# Exploring a minibinder against a jacalin-type lectin domain

The target is a jacalin-type lectin domain-containing protein from Chytriomycetaceae.

Target sequence: MQGLHEAQVLSIVHGPTGSGGSPFDDLSAVPGGRTIEYIHRITGSSGLFWNTHALSLQFFYILDNGSEWTPGPRGDPANLQHAQLFDLTFHPTDDIASATVWNAYSHEIGRIVSGIEFHYTNKTRPGFKGKTVVGTVSPEFAANIVLPGRVVCSKGRAGMVLDGLQFYHLAGNCV

Starting minibinder: MTLKEVVAANAEMFNKAFKSPEELLEVLKEAKKMDVNGQIKYYRKLYKRKKKEEPERYKDVTKRDFFLLMYKLFLAFKKQ

The two are predicted to dock like this:
Amino acid sequence: MQGLHEAQVLSIVHGPTGSGGSPFDDLSAVPGGRTIEYIHRITGSSGLFWNTHALSLQFFYILDNGSEWTPGPRGDPANLQHAQLFDLTFHPTDDIASATVWNAYSHEIGRIVSGIEFHYTNKTRPGFKGKTVVGTVSPEFAANIVLPGRVVCSKGRAGMVLDGLQFYHLAGNCV
Amino acid sequence: MTLKEVVAANAEMFNKAFKSPEELLEVLKEAKKMDVNGQIKYYRKLYKRKKKEEPERYKDVTKRDFFLLMYKLFLAFKKQ
């Protein structure tokens, strides 16, 4: 038993929303009766889609019962030219403090996700500040989305590639 | 998947975008001579021309639809 605590309030930081792909929402897809504790692992590929930087990825979450769960892949690495694989794992003591979603724009295919930058701390290393990036980060093509609380899970849009990405985060009035 | 299988899997959009498999093959053969930047320019011109010449057929074909279709078809064509 994790002890008594109040219900956590999750909030969404809305990023740019295009019409590409199909919507997904990992919070609503969680197996019945379970809650997501944190993002454990992110796998995928970055590469080019119609000469535009793009991603495919898959989130792996740890649930309240300690099991690992994935809602499956978002995008298909077979659609990326010059694909570079990534496999990012966070320690259970890591805490994703913020994330920035970078977007690319193509006149023909619209807005798609080109990169994600995570900032994290670690409960066992006071003062430590980590940063990790998947995909491509460029100020010319991105809207920075700075999240005011800990990142929990994602929603967005995906099809042949990752079209849009937003995060649920703790609102800071729990715990 | 083969080209024929990809056409069948995308039949609704294929039938909006092209009059025949022969027309598609001519486009794909021309596109094979190009790099990705050349293909973007070629498909952009082709889409504009088809939308102007066949407006009823293309009224429900967006530029995005056309580019996504061509990506799938060319990928299959290149593998043959």
């Amino acid at each position: 038993m994790q002890g008594l605590h109040e219900a956590q309030v999750l909030s969404i930081v809305h990023g740019p929303t295009g019409s590409g792909g199909s919507p997904f929402d990992d919070l609503s897809a969680v197996p019945g009766g379970r809650t997501i504790e944190y993002i454990h692992r992110i796998t995928g590929s970055s590469g080019l889609f119609w000469n535009t930087h793009a991603l495919s990825l898959q989130f792996f979450y740890i649930l309240d019962n300690g099991s690992e769960w994935t809602p499956g892949p978002r995008g298909d690495p077979a659609n990326l030219q010059h694909a570079q694989l990534f496999d990012l794992t966070f320690h259970p003591t890591d805490d994703i403090a913020s994330a920035t979603v970078w977007n690319a724009y193509s006149h023909e295919i619209g807005r798609i996700v080109s990169g994600i930058e995570f900032h994290y701390t670690n409960k066992t290393r006071p003062g430590f500040k980590g940063k990790t990036v998947v995909g491509t980060v460029s100020p010319e093509f991105a809207a920075n989305i700075v999240l005011p609380g800990r990142v929990v899970c994602s929603k967005g849009r995906a099809g042949m590639v990752l079209d849009g990405l937003q995060f649920y985060h703790l609102a800071g009035n729990c715990v | 998947m083969t080209l024929k299988e990809v056409v069948a899997a995308n039949a609704e959009m294929f039938n909006k975008a092209f009059k025949s498999p022969e027309e598609l093959l001519e486009v794909l053969k021309e596109a094979k001579k190009m790099d990705v930047n050349g293909q973007i320019k070629y498909y952009r011109k082709l889409y504009k021309r088809k939308k102007k010449e066949e407006p009823e057929r293309y009224k429900d074909v967006t530029k995005r639809d056309f580019f996504l279709l061509m990506y799938k078809l060319f990928l299959a064509f290149k593998k043959q």

All structures and binding changes here are computed predictions, and none has been confirmed by measurement.

## 1. Position 71

The first design puts histidine in place of Tyr71, in the binder's fifth helix. The tyrosine rests against the target's Phe49, Trp50, Asn79 and Met160 and hydrogen-bonds to the Asn79 backbone.

Judged against the starting design, the mutation confers greatly improved predicted binding, and this variant becomes the current lead. Histidine keeps the same neighbours and also hydrogen-bonds to Asn79, while the binder's Val36 picks up target Gln81. The smaller, polar ring may fit this partly polar spot more comfortably.

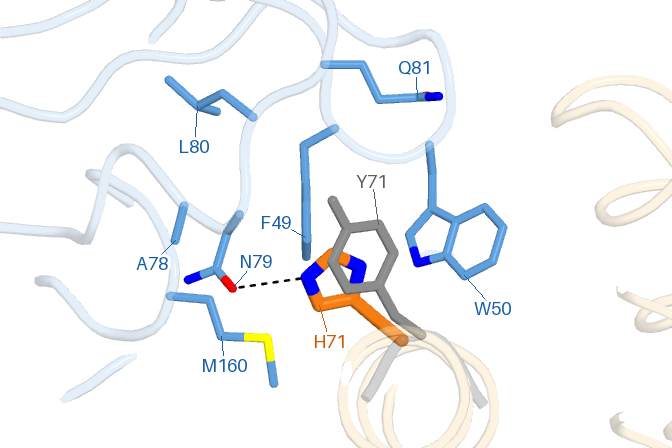
Histidine (orange) in place of Tyr71 (gray), with target residues in blue, including Phe49, Trp50, Asn79 and Met160. The close-ups each come from a single predicted structure, whose polar contacts are dashed; a bond that most other predictions lack is treated as absent in the text.

## 2. Positions 40, 63 and 67

This design combines phenylalanine in place of Ile40, isoleucine in place of Lys63 and valine in place of Phe67. From the third helix, Ile40 touches the target's Trp50 and Asn51. On the fifth, Lys63 lies against target Glu108, while Phe67 contacts both Trp50 and Glu108 and hydrogen-bonds to Trp50 through its own backbone.

Per the model, the trio probably impairs recognition severely, and no reliable bound arrangement emerges. Crowding at 40, lost charge at 63 and a gap at 67 are all plausible causes.

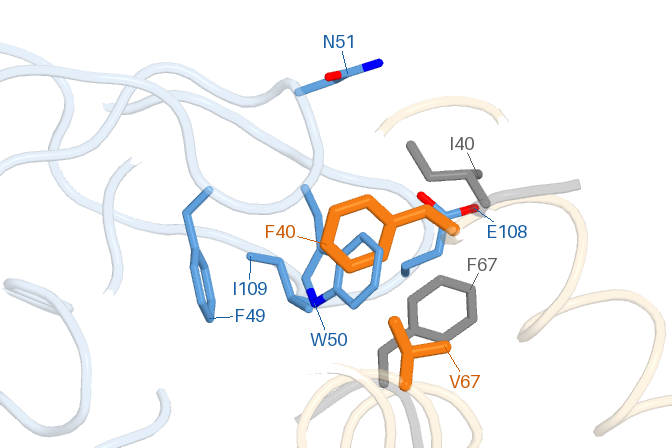
Phenylalanine in place of Ile40 and valine in place of Phe67, overlaid on the earlier design's pose near target Trp50, Asn51 and Glu108.

## 3. Positions 43, 67 and 71

Here the binder takes alanine in place of Tyr43, leucine in place of Phe67 and tyrosine in place of His71. All three outgoing rings touch the target's Trp50.

For predicted binding, the combination is very harmful, leaving the binder's placement uncertain. The starting design docks with Tyr71, so that reversal alone seems an incomplete explanation. Removing aromatic surface around Trp50 probably contributes.

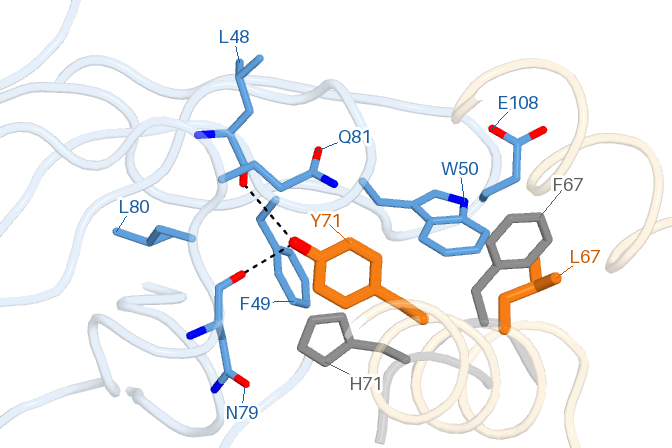
Tyrosine in place of His71 and leucine in place of Phe67, with target Phe49, Trp50, Asn79 and Glu108.

## 4. Positions 39, 63 and 64

Next come histidine in place of Gln39, glycine in place of Lys63 and tryptophan in place of Arg64. Gln39 only grazes target Trp50, and Lys63 meets Glu108. Arg64 forms a salt bridge with the target's Asp163, rests on Ile109 and hydrogen-bonds to the backbones of Glu108 and Ile109.

Once these mutations are introduced, the modelled interaction weakens sharply, with no dependable docking. Tryptophan cannot replace the salt bridge, and glycine tends to destabilize helices, though neither effect is isolated here.

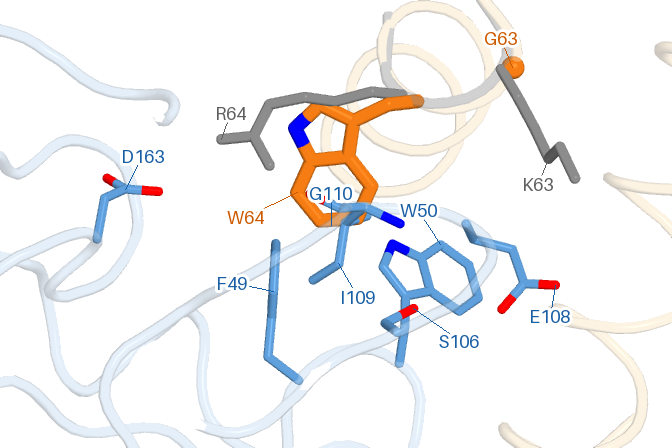
Tryptophan in place of Arg64 and glycine in place of Lys63, superimposed on the earlier design's pose beside target Glu108, Ile109 and Asp163.

## 5. Position 40

This design has glutamate in place of Ile40, whose side chain sits against the target's Trp50 and Asn51 loop.

The variant's predicted grip is far looser than before, and the model cannot place it with confidence. Glutamate likely spoils a nonpolar contact with Trp50 while bringing negative charge near the target's Glu108.

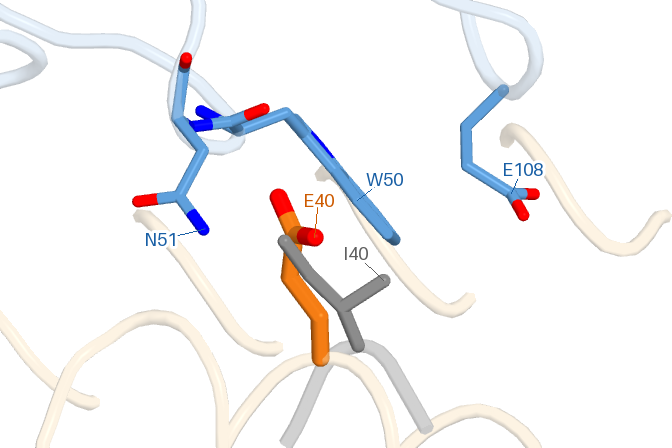
Glutamate in place of Ile40, with target Trp50, Asn51 and Glu108.

## 6. Position 75

The mutation here is tyrosine in place of Leu75, a fifth-helix residue that just brushes the target's helical Ala78 and Asn79.

In the computational screen, it is predicted to weaken binding greatly. Tyrosine only skims Ala78, and the backbone hydrogen bond from binder Phe67 to target Trp50 disappears. A bulkier residue at this edge may nudge the helix out of position.

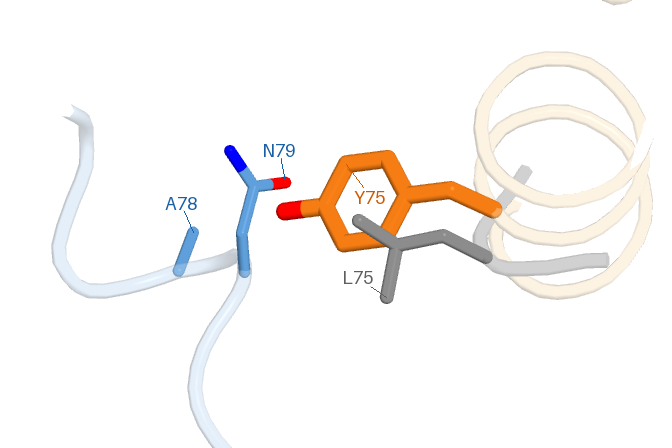
Tyrosine in place of Leu75, beside target Ala78 and Asn79.

## 7. Position 63

This design places arginine in place of Lys63, which leans on the target's Glu108 loop.

Judged against the current lead, it confers essentially no change in predicted binding and is not carried forward. Arginine makes the same contact, suggesting that either long, positive side chain suits this acidic neighbour.

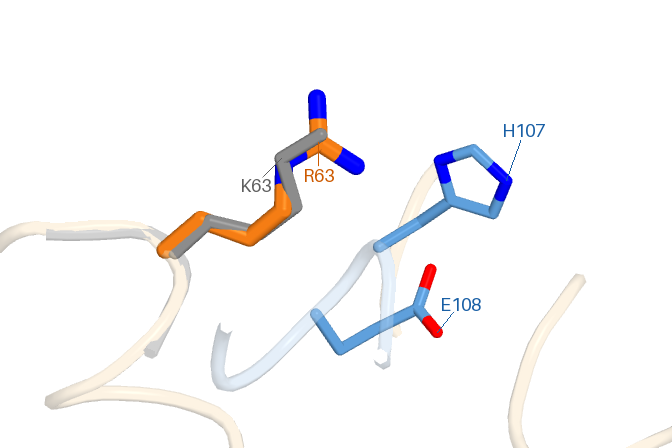
Arginine in place of Lys63, near target His107 and Glu108.

## 8. Position 72

Now the binder carries tyrosine in place of Lys72, a fifth-helix residue resting on the target's Met160.

Per the model, this probably impairs recognition, so the lead keeps its lysine. Tyrosine still touches Met160 and finds no new partner, so the contacts do not explain the decline.

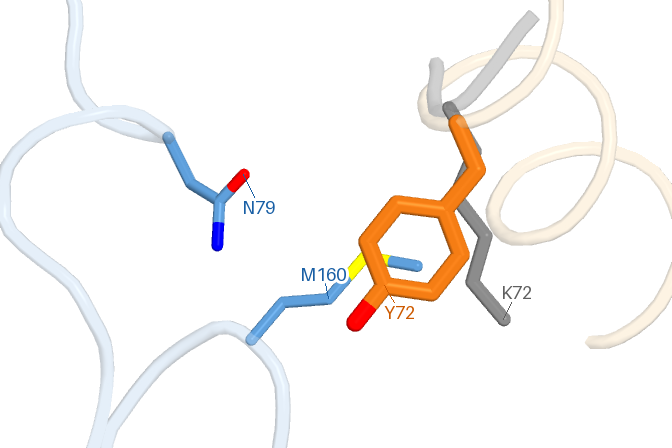
Tyrosine in place of Lys72, with target Asn79 and Met160.

## 9. Position 71

This design has proline in place of His71, which nestles among target Phe49, Trp50 and Met160 and hydrogen-bonds to Asn79.

For binding, the mutation is predicted to be very harmful, and no trustworthy complex forms. Proline probably distorts the helix, and it lacks the hydrogen-bonding aromatic side chain that both histidine and tyrosine offer.

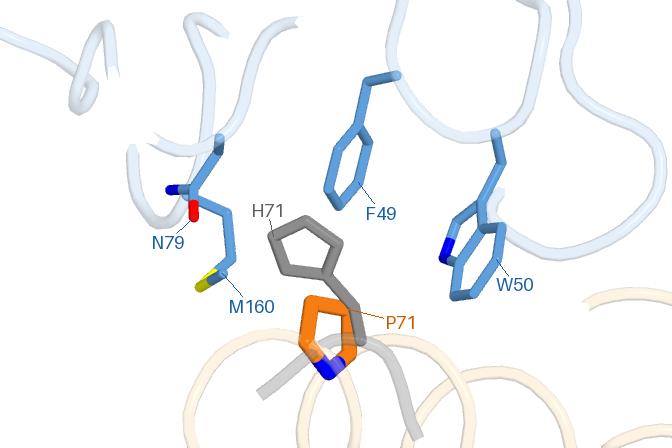
Proline in place of His71, among target Phe49, Trp50, Asn79 and Met160.

## 10. Positions 36, 68 and 76

The mutations are glutamate in place of Val36, glutamate in place of Leu68 and isoleucine in place of Ala76. Val36, in the third helix, touches the target's Trp50 and Gln81. In the fifth, Leu68 touches Phe49 and Met160, while Ala76 has no lasting target contact.

Once all three are introduced, the predicted interaction weakens. Glu36 stays against Trp50 and hydrogen-bonds to its backbone but loses Gln81. Glu68 keeps leucine's partners, Ile76 has none, and binder Gln39 settles onto Trp50. Burying charge at 36 might cost more than the hydrogen bond repays, but the mutations cannot be separated.

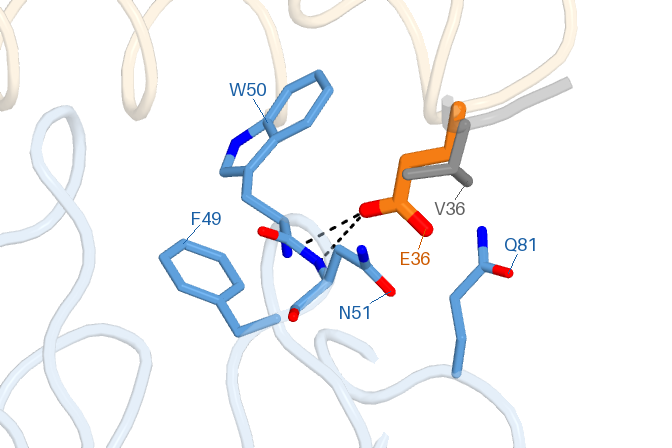
Glutamate in place of Val36, near target Trp50, Asn51 and Gln81.

## 11. Positions 40, 67 and 68

This design brings valine in place of Ile40, histidine in place of Phe67 and phenylalanine in place of Leu68. Ile40 and Phe67 both contact target Trp50, and Leu68 lies on Phe49 and Met160.

The variant's modelled grip is much looser than before, with no settled position on the target. Smaller side chains may cover Trp50 poorly, or the larger ring at 68 may crowd its neighbours.

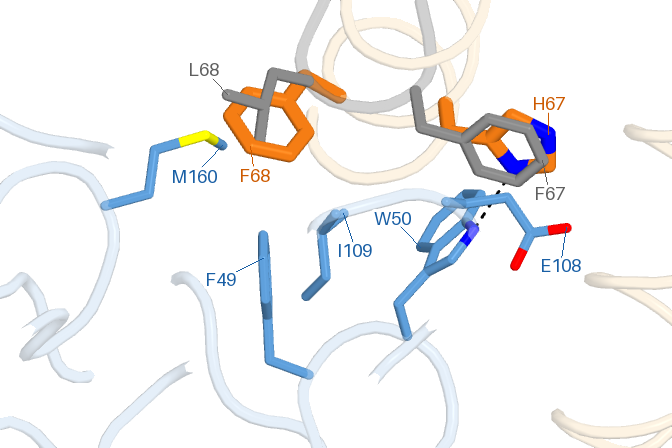
Phenylalanine in place of Leu68 and histidine in place of Phe67, with target Phe49, Trp50, Glu108 and Met160.

## 12. Position 44

Here the mutation is lysine in place of Arg44, which reaches from the third helix to form a salt bridge with the target's Glu108.

In the computational screen, it is predicted to weaken binding substantially. Lysine hardly reaches Glu108, and the backbone hydrogen bonds from binder Arg64 to Glu108 and from Phe67 to Trp50 vanish. New Trp50 contacts from binder Gln39 and His71 do not compensate. Arginine's longer reach and forked tip seem to matter beyond charge alone.

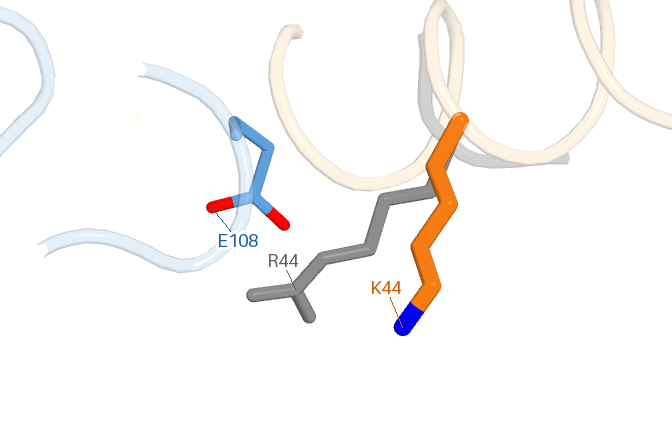
Lysine in place of Arg44, beside target Glu108.

## 13. Position 67

This design has proline in place of Phe67, the residue that spans target Trp50 and Glu108.

Judged against the current lead, it confers greatly diminished predicted binding, without a convincing docked structure. Losing the ring and bending the helix could each be responsible.

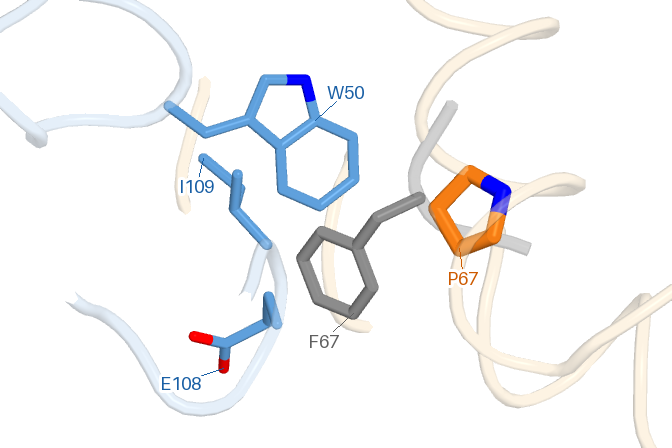
Proline in place of Phe67, with target Trp50, Glu108 and Ile109.

## 14. Positions 45, 63 and 68

The binder now takes glutamate in place of Lys45, arginine in place of Lys63 and glutamate in place of Leu68. Lys45, in the third helix, has no stable target contact. Lys63 touches the target's Glu108, and Leu68 its Phe49 and Met160.

Per the model, the set probably enhances recognition, and all three mutations pass into a new current lead. Arg63 keeps Glu108 and now also rests on and hydrogen-bonds to target His107. Glu68 retains leucine's partners, perhaps through its nonpolar stem, and Glu45 stays clear of the target.

The His107 bond may help, but Arg63 alone is neutral in design 7, and Glu68 also appears in the weaker design 10. The credit belongs to the combination.

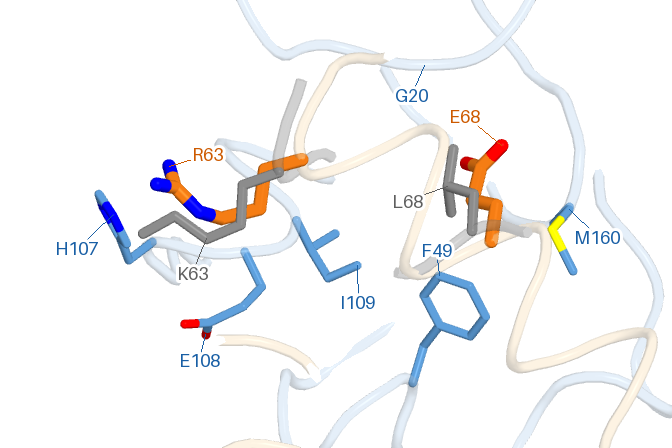
Glutamate in place of Leu68 and arginine in place of Lys63, with target Phe49, His107, Glu108 and Met160.

## 15. Positions 37, 43 and 67

This design combines threonine in place of Asn37, isoleucine in place of Tyr43 and aspartate in place of Phe67. Asn37 hydrogen-bonds to the target's Asn51, while both aromatic residues lie against Trp50.

For predicted binding, the set is very harmful, and the binder's location becomes uncertain. Likely contributors are the loss of rings around Trp50, a disrupted Asn51 bond and negative charge near target Glu108.

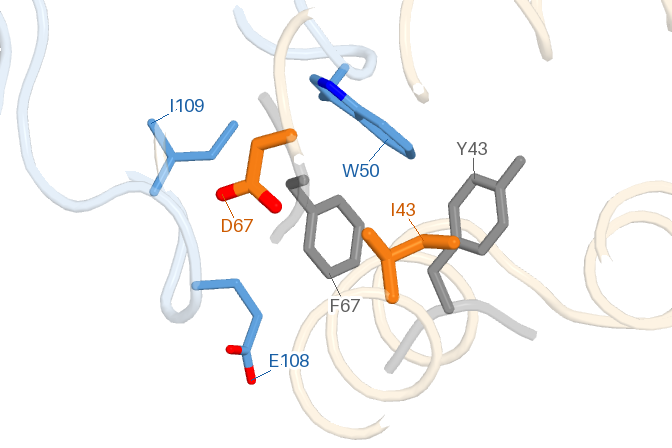
Aspartate in place of Phe67 and isoleucine in place of Tyr43, near target Trp50, Glu108 and Ile109.

## What this target wants

Design 14 is the best overall, carrying Glu45, Arg63, Glu68 and His71. It has a confidently modelled interface and is predicted to bind far better than the starting design.

Final sequence: MTLKEVVAANAEMFNKAFKSPEELLEVLKEAKKMDVNGQIKYYRELYKRKKKEEPERYKDVTRRDFFELMHKLFLAFKKQ

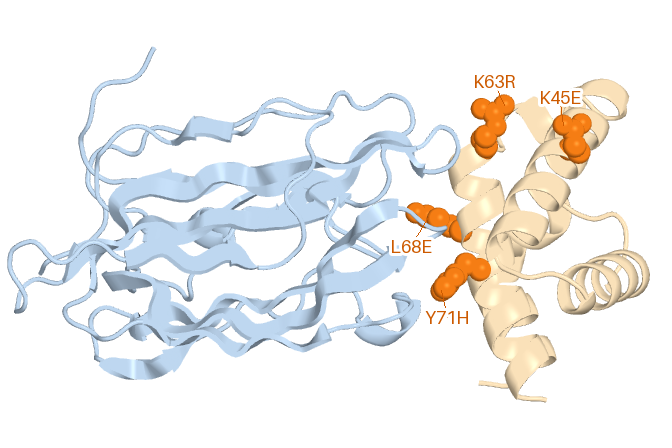
The final complex, with the target pale blue, the binder pale orange and side chains that differ from the start as orange spheres.

The predictions favor surrounding the target's Trp50 with nonpolar and aromatic side chains: the binder's Val36, Ile40, Tyr43 and Phe67. Every design that replaces Ile40 or Phe67 fares much worse, although most carry other mutations too. At binder position 71, histidine is preferred, combining ring packing with a hydrogen bond to target Asn79.

Around that core, the models favor positive charge facing the target's acidic residues. Binder Arg44 pairs with Glu108, where lysine is a poor substitute, and Arg64 pairs with Asp163. Position 63 accepts lysine or arginine, and position 68 can hold leucine or glutamate against target Phe49 and Met160. Binder Asn37 supplies a hydrogen bond to Asn51, though its value is never tested alone.

The predictions argue against proline at binder positions 67 and 71, glutamate at 40, and tyrosine at 72 or 75.